# Side-chain edits in a minibinder against an LtfC/p132/Gp6 beta-sandwich protein

Target sequence: MIGNVAIVDRINLIQGQDLAHRWDVPAGDGLPAGTTVTLYMYSHNFSETLGIWPSIDVDTSGASFFIEAEDLEPIPAGARFRVYLIYPDSPKPRLVWILGTVSRQG

Starting binder sequence: SNLSDAEKDVLGEQAVLTIAAENADKITPDVFEEMKKIVSQIKSKETILAIGQMLKDILEQAGKVSKKEAEAYKNAIFALAQ

Predicted structure:
């Protein structure tokens, strides 16, 4: 159930490679129509926001992201990330869905 | 039922950030005291720091307070991680 426990995950960045990634909704009801999903990347101590990317696609089964390698160049290993949902109905709560760290391979 | 510390911290983060988004035009002193009370129950310093940075980002994205004000709110939350 989204809202009680965030999924802990890892984003692995490969030097020179675009990030194309999808997170699927776990068992249960799908994402309501109109849900927005946004990926935030932060410095390891959260002192700086390193990037903010809306998903390129949201459907009932999850959300997909595409981020060009050039935009990922400044993201170091050890960066932190969180993926937030905003549901379409009022009130529009911001829910943490996924969180974790960034690793690099290259 | 019994929630783990991690589950309580996630729920605390979601509650604070929802209050922040609902009040992004103006955070009254009473609202901010409520937010700080929730944060004071959070055990993970990482979660408290994430709340502070996301609060700044929410306020800046709403565009109703100055960047200096948004930074001050972040710093007030960061102080609770000390």
């Amino acid at each position: 159930m989204i809202g009680n426990v965030a999924i802990v995950d890892r984003i692995n960045l490969i030097q020179g490679q675009d990030l194309a990634h999808r997170w699927d909704v776990p068992a249960g009801d799908g994402l309501p129509a109109g849900t927005t999903v946004t990926l935030y990347m932060y410095s390891h101590n959260f002192s700086e926001t390193l990037g903010i990317w809306p998903s390129i696609d949201v459907d009932t089964s999850g959300a997909s992201f595409f981020i060009e390698a050039e935009d990922l160049e400044p993201i170091p290993a050890g960066a932190r990330f969180r993926v937030y949902l905003i549901y379409p109905d009022s009130p529009k709560p911001r829910l943490v869905w996924i969180l974790g760290t960034v690793s690099r391979q290259g | 039922s019994n929630l783990s510390d991690a589950e309580k911290d996630v729920l605390g983060e979601q509650a604070v950030l929802t209050i922040a988004a609902e009040n992004a035009d103006k955070i009254t002193p009473d609202v901010f005291e409520e937010m700080k009370k929730i944060v004071s129950q959070i055990k993970s310093k990482e979660t408290i720091l994430a709340i502070g940075q996301m609060l700044k980002d929410i306020l800046e994205q709403a565009g109703k307070v100055s960047k200096k004000e948004a930074e001050a709110y972040k710093n007030a939350i960061f102080a609770l991680a000390q």

The target was an LtfC/p132/Gp6 beta-sandwich domain-containing protein, possibly represented here by a single domain, and the binder was a helical minibinder of 82 residues. All structures and effects on binding described below were computed, and none was measured.

The site combined aromatic and basic residues on the target's strands (Y40, Y42, R80, R82 and Y84) with its N-terminal segment, the loop around F46 and the stretch from P93 to V96. Binder helix 1 lay along the N-terminal segment and that stretch, and reached target R82 and Y84. Helix 3 ran from target F46 and R80 across the tyrosines. Each mutant was made from the current lead, meaning the best design up to that point, and was compared with it.

## The middle of helix 1

Q14->F was predicted to be strongly unfavorable for binding the target. Binder Q14 had rested against target G3 and L95, whereas the mutant could not be placed on the target with confidence. A rigid aromatic ring may have been too bulky for a space that accommodated a flexible amide, and Q14 was retained.

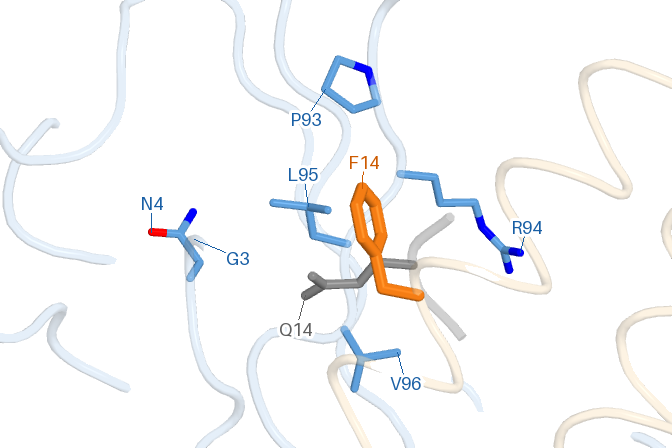
Q14->F is shown with target G3, N4 and P93 to V96, with the old side chain in gray, the new one in orange and target residues in blue. Dashes in these pictures mark polar contacts in a single prediction; the description keeps to bonds found in a majority of the models.

If tested, E13->M should come out far behind the current lead. Binder E13 had formed a salt bridge with target R82, hydrogen-bonded to Y84 and leaned on V96. No reliable complex was obtained with methionine, which offers a nonpolar surface but cannot pair with arginine. Loss of the carboxylate was the likely cause, and the edit was dropped.

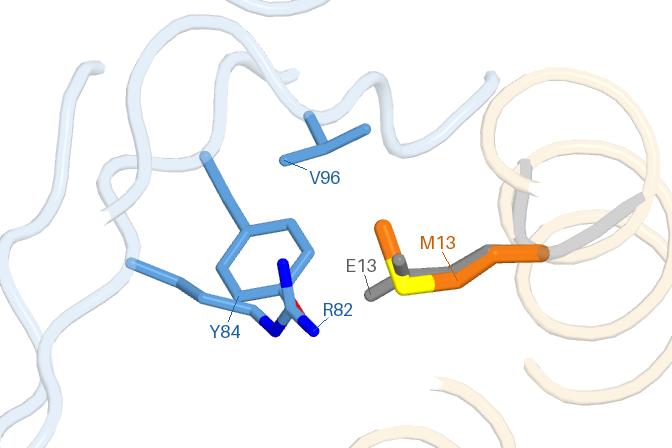
E13->M is overlaid on the earlier design's pose, beside target R82, Y84 and V96.

E13->R amounted to a large downgrade in predicted binding. The binding mode became uncertain, leaving no dependable counterpart to the glutamate's contacts with target R82, Y84 and V96. Arginine would bring a positive charge next to R82, plausibly turning attraction into repulsion, and the current lead kept E13.

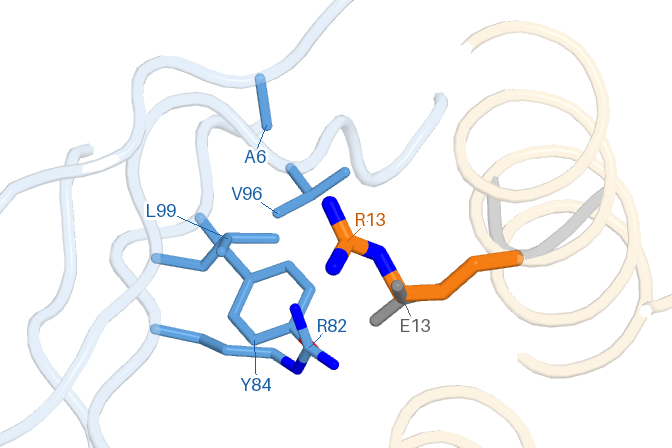
E13->R is overlaid on the earlier design's pose, among target A6, R82, Y84, V96 and L99.

## Helix 3 and the flank of helix 1

D57->Q was computed to be highly unfavorable. In helix 3, binder D57 had lain against target Y40 and hydrogen-bonded to T49, but the mutant had no well-defined position on the target. Glutamine is both longer and uncharged, and either difference could have disturbed this close polar fit. D57 stayed.

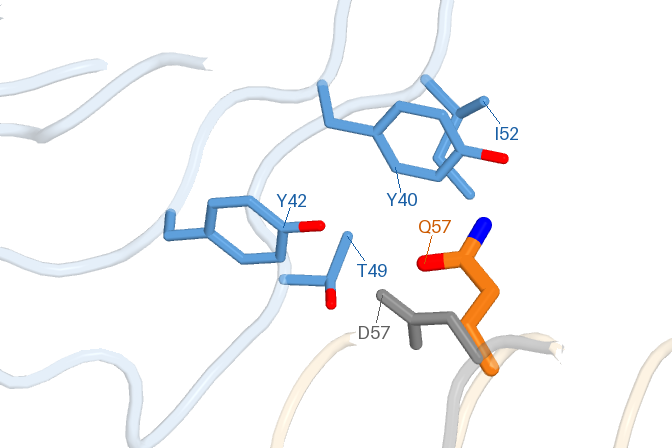
D57->Q is superimposed on the earlier design's pose, with target Y40, Y42, T49 and I52.

In a test, L11->Y would be expected to come out about level with the current lead. Binder L11, in helix 1, had only grazed target G3 and N4, and the tyrosine similarly brushed M1 and N4, while binder Q14 lost its contact with target G3. The position seemed too peripheral for the larger ring to matter much, and the edit was not adopted.

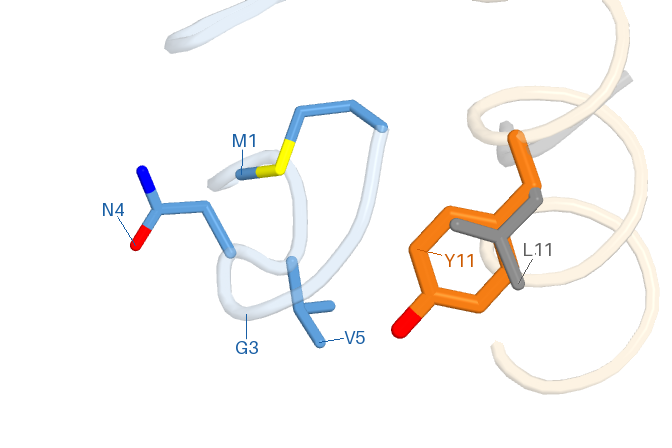
L11->Y is shown beside target M1, G3, N4 and V5.

Q53->R was best regarded as a neutral edit for predicted binding. Binder Q53 had contacted target Y42 and hydrogen-bonded to T49. Arginine preserved these interactions, reached target F46 and E48, and added a hydrogen bond to the backbone of S47. The cost of ordering and desolvating a long, charged side chain may have offset the additions, and Q53 was kept.

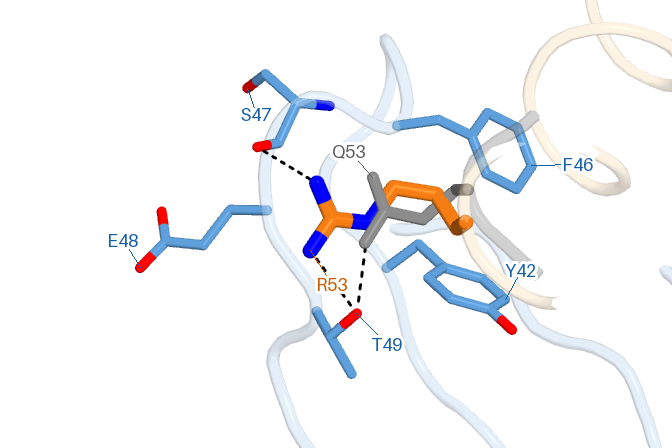
Q53->R is shown with target Y42 and F46 to T49.

For A50->N, the predicted effect on binding was strongly unfavorable. The methyl group of binder A50 had sat against target F46 and R82, and with asparagine no credible arrangement of the complex emerged. Helix 3 probably approached the target too closely here to admit a larger, polar side chain. The edit was discarded.

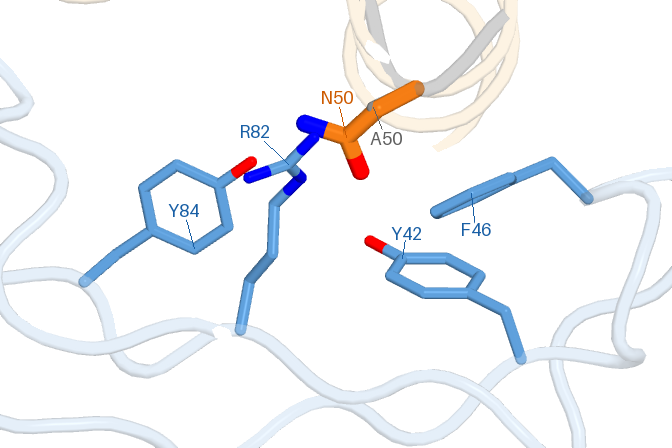
A50->N is laid onto the earlier design's pose, among target Y42, F46, R82 and Y84.

If tested, E46->D should come out ahead of the current lead. Like the glutamate before it, binder D46 lay against target F46 and formed a salt bridge with R80, so the contacts alone did not explain the gain. The shorter side chain may have held the same charge in place with less loss of flexibility. This mutant became the current lead.

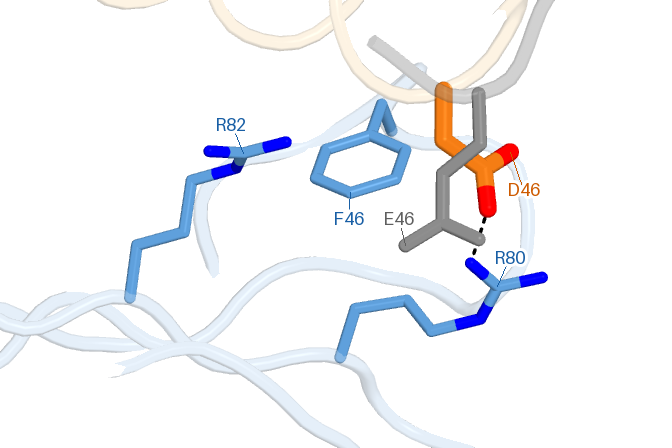
E46->D is shown with target F46, R80 and R82.

## Along helix 1

E13->D represented a large downgrade in modelled binding. Although the charge was conserved, the mutant could not be reliably positioned, and the edit was rejected. Aspartate may have been too short to engage target R82 and Y84 while resting on V96, as glutamate had done. Together with the methionine and arginine mutants, this suggested that binder position 13 needed both negative charge and reach.

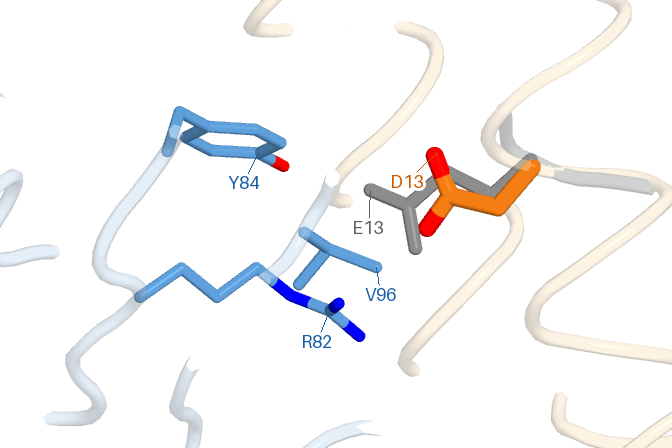
E13->D is superimposed on the earlier design's pose, next to target R82, Y84 and V96.

E22->F was predicted to be favorable. Binder E22 had contacted target P91 in the current lead, and phenylalanine met the same residue. An aromatic face generally suits a proline ring better than a carboxylate does, so the gain may have come from a better match to the same partner. F22 was carried forward with D46.

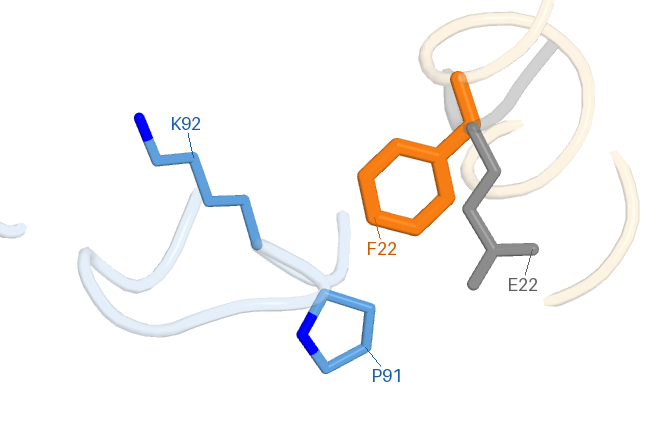
E22->F is shown beside target P91 and K92.

In a test, E7->V would be expected to fall behind the current lead. Binder E7 had lain along target N4 and V5 in that design, whereas valine reached only V5. The lost contact with N4, the lost negative charge or both could have been responsible, and E7 was retained.

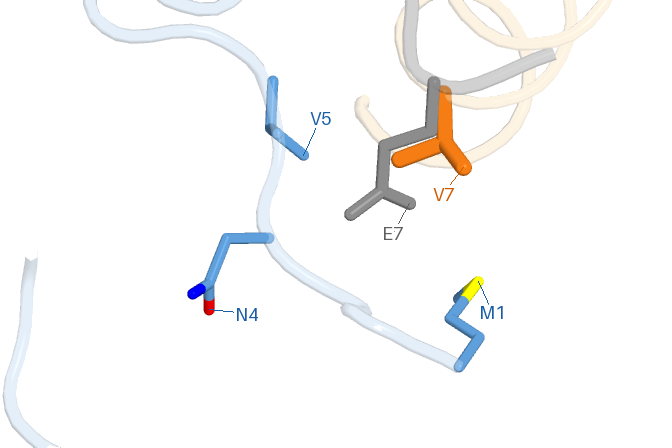
E7->V is shown with target M1, N4 and V5.

E13->R, now made in the design carrying D46 and F22, was again a large downgrade in predicted binding. Binder E13 had still paired with target R82, hydrogen-bonded to Y84 and rested on Y84 and V96, and its replacement left no trustworthy complex. The gains elsewhere apparently could not compensate for reversing this charge, and the edit was dropped.

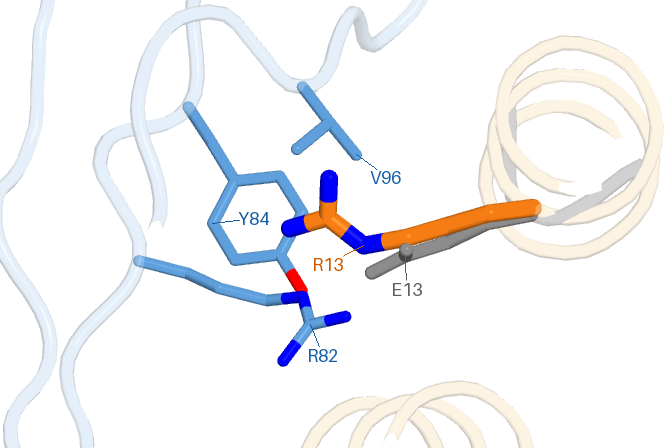
E13->R is laid onto the earlier design's pose, with target R82, Y84 and V96.

The computed effect of T18->L was highly unfavorable. In the current lead, binder T18 had touched target P93 and hydrogen-bonded to the backbone of R94, while the placement of the mutant was uncertain. Leucine lacks a hydroxyl and takes up more room, so it may have removed that bond and crowded the target loop. T18 stayed.

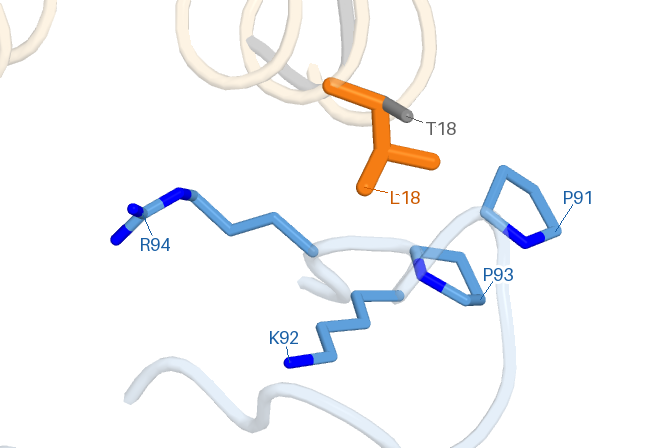
T18->L is overlaid on the earlier design's pose, beside target P91 to R94.

## Helix 4 and the target's F46 loop

If tested, F78->W should trail the current lead. Both rings lay against target F46 and S47, and in the mutant binder V10 also gained a contact with target A6. These contacts did not account for the decline, although the larger indole may have fitted less comfortably beside the loop. F78 was kept.

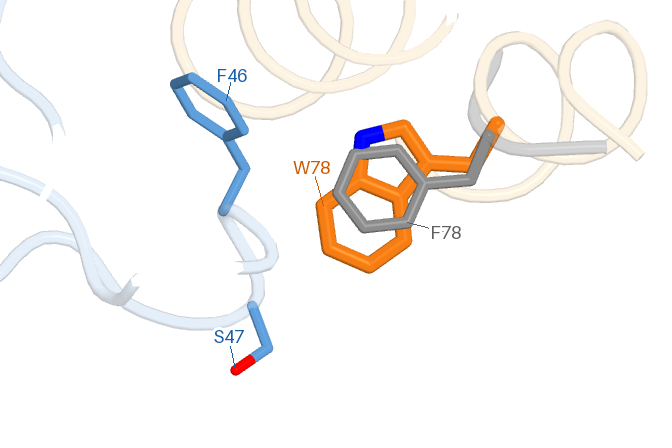
F78->W is shown with target F46 and S47.

## The target's N-terminal segment

E7->K amounted to a downgrade in predicted binding. Lysine kept the contact with target V5 but, like valine, lost the one with N4. New interactions elsewhere did not compensate: binder V10 met target A6, binder Q14 met target V96, and binder Q61 hydrogen-bonded to target R94. Because a short nonpolar residue and a long basic one both fared worse, glutamate's charge or its fit against N4 probably mattered, and E7 remained.

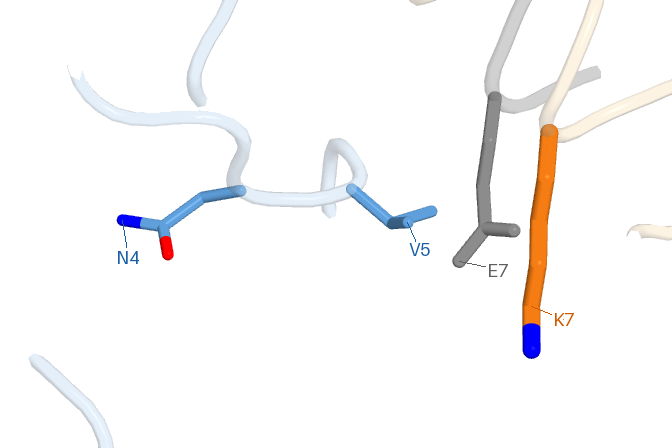
E7->K is shown beside target N4 and V5.

V10->Y was predicted to be favorable for binding the target. In the current lead, binder V10 had only skimmed target G3, N4, A6 and V96. Tyrosine hydrogen-bonded to the backbone of G3 and settled against target N4, V5, A6, L95 and V96. Elsewhere, binder D57 gained a hydrogen bond to target Y40, and binder E7 lost its contact with target V5. The ring probably filled space between the N-terminal segment and the strand that valine had left open, and the edit was adopted.

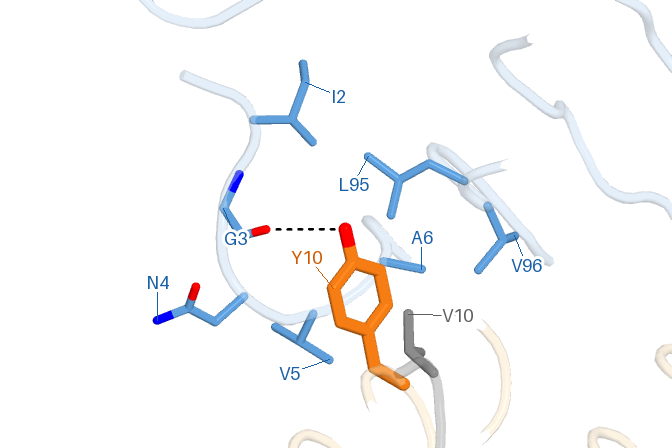
V10->Y is shown among target I2 to A6, L95 and V96.

## The whole interface

The best design overall combined E46->D, E22->F and V10->Y. It was predicted to bind far better than the starting design, and its interface was modelled with confidence.

Final binder sequence: SNLSDAEKDYLGEQAVLTIAAFNADKITPDVFEEMKKIVSQIKSKDTILAIGQMLKDILEQAGKVSKKEAEAYKNAIFALAQ

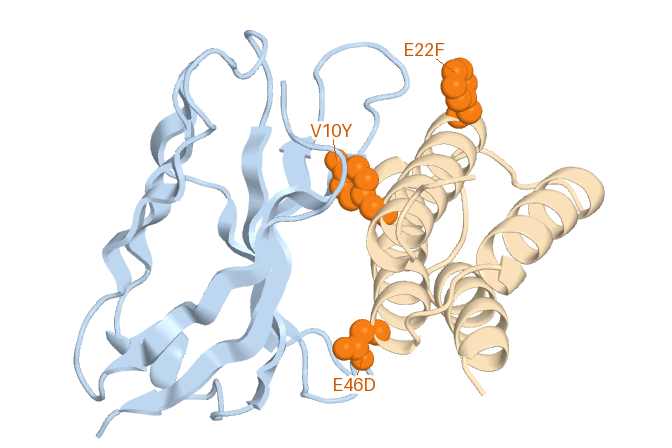
The final complex is shown with the target in pale blue, the binder in pale orange and the side chains that differ from the start as orange spheres.

At the center of the site, the predictions favored acidic binder residues of suitable length opposite the target's arginines. Position 13 called for glutamate against target R82 and Y84, whereas position 46 did better with aspartate against target R80. Toward the edges, they favored aromatic residues, with tyrosine at position 10 bridging the target's N-terminal segment to L95 and V96, and phenylalanine at position 22 on target P91.

The predictions also favored keeping a small alanine at binder position 50 against target F46 and R82, aspartate at 57 by target Y40, glutamine at 14 by target L95, and threonine at 18, although each preference rested on a single replacement. The changes most to be avoided were bulkier side chains at these positions and any loss of charge or reach at 13. Replacing binder E7 with valine or lysine, or F78 with tryptophan, carried a smaller predicted cost, and larger residues at 11 and 53 offered no expected benefit, even where they added contacts.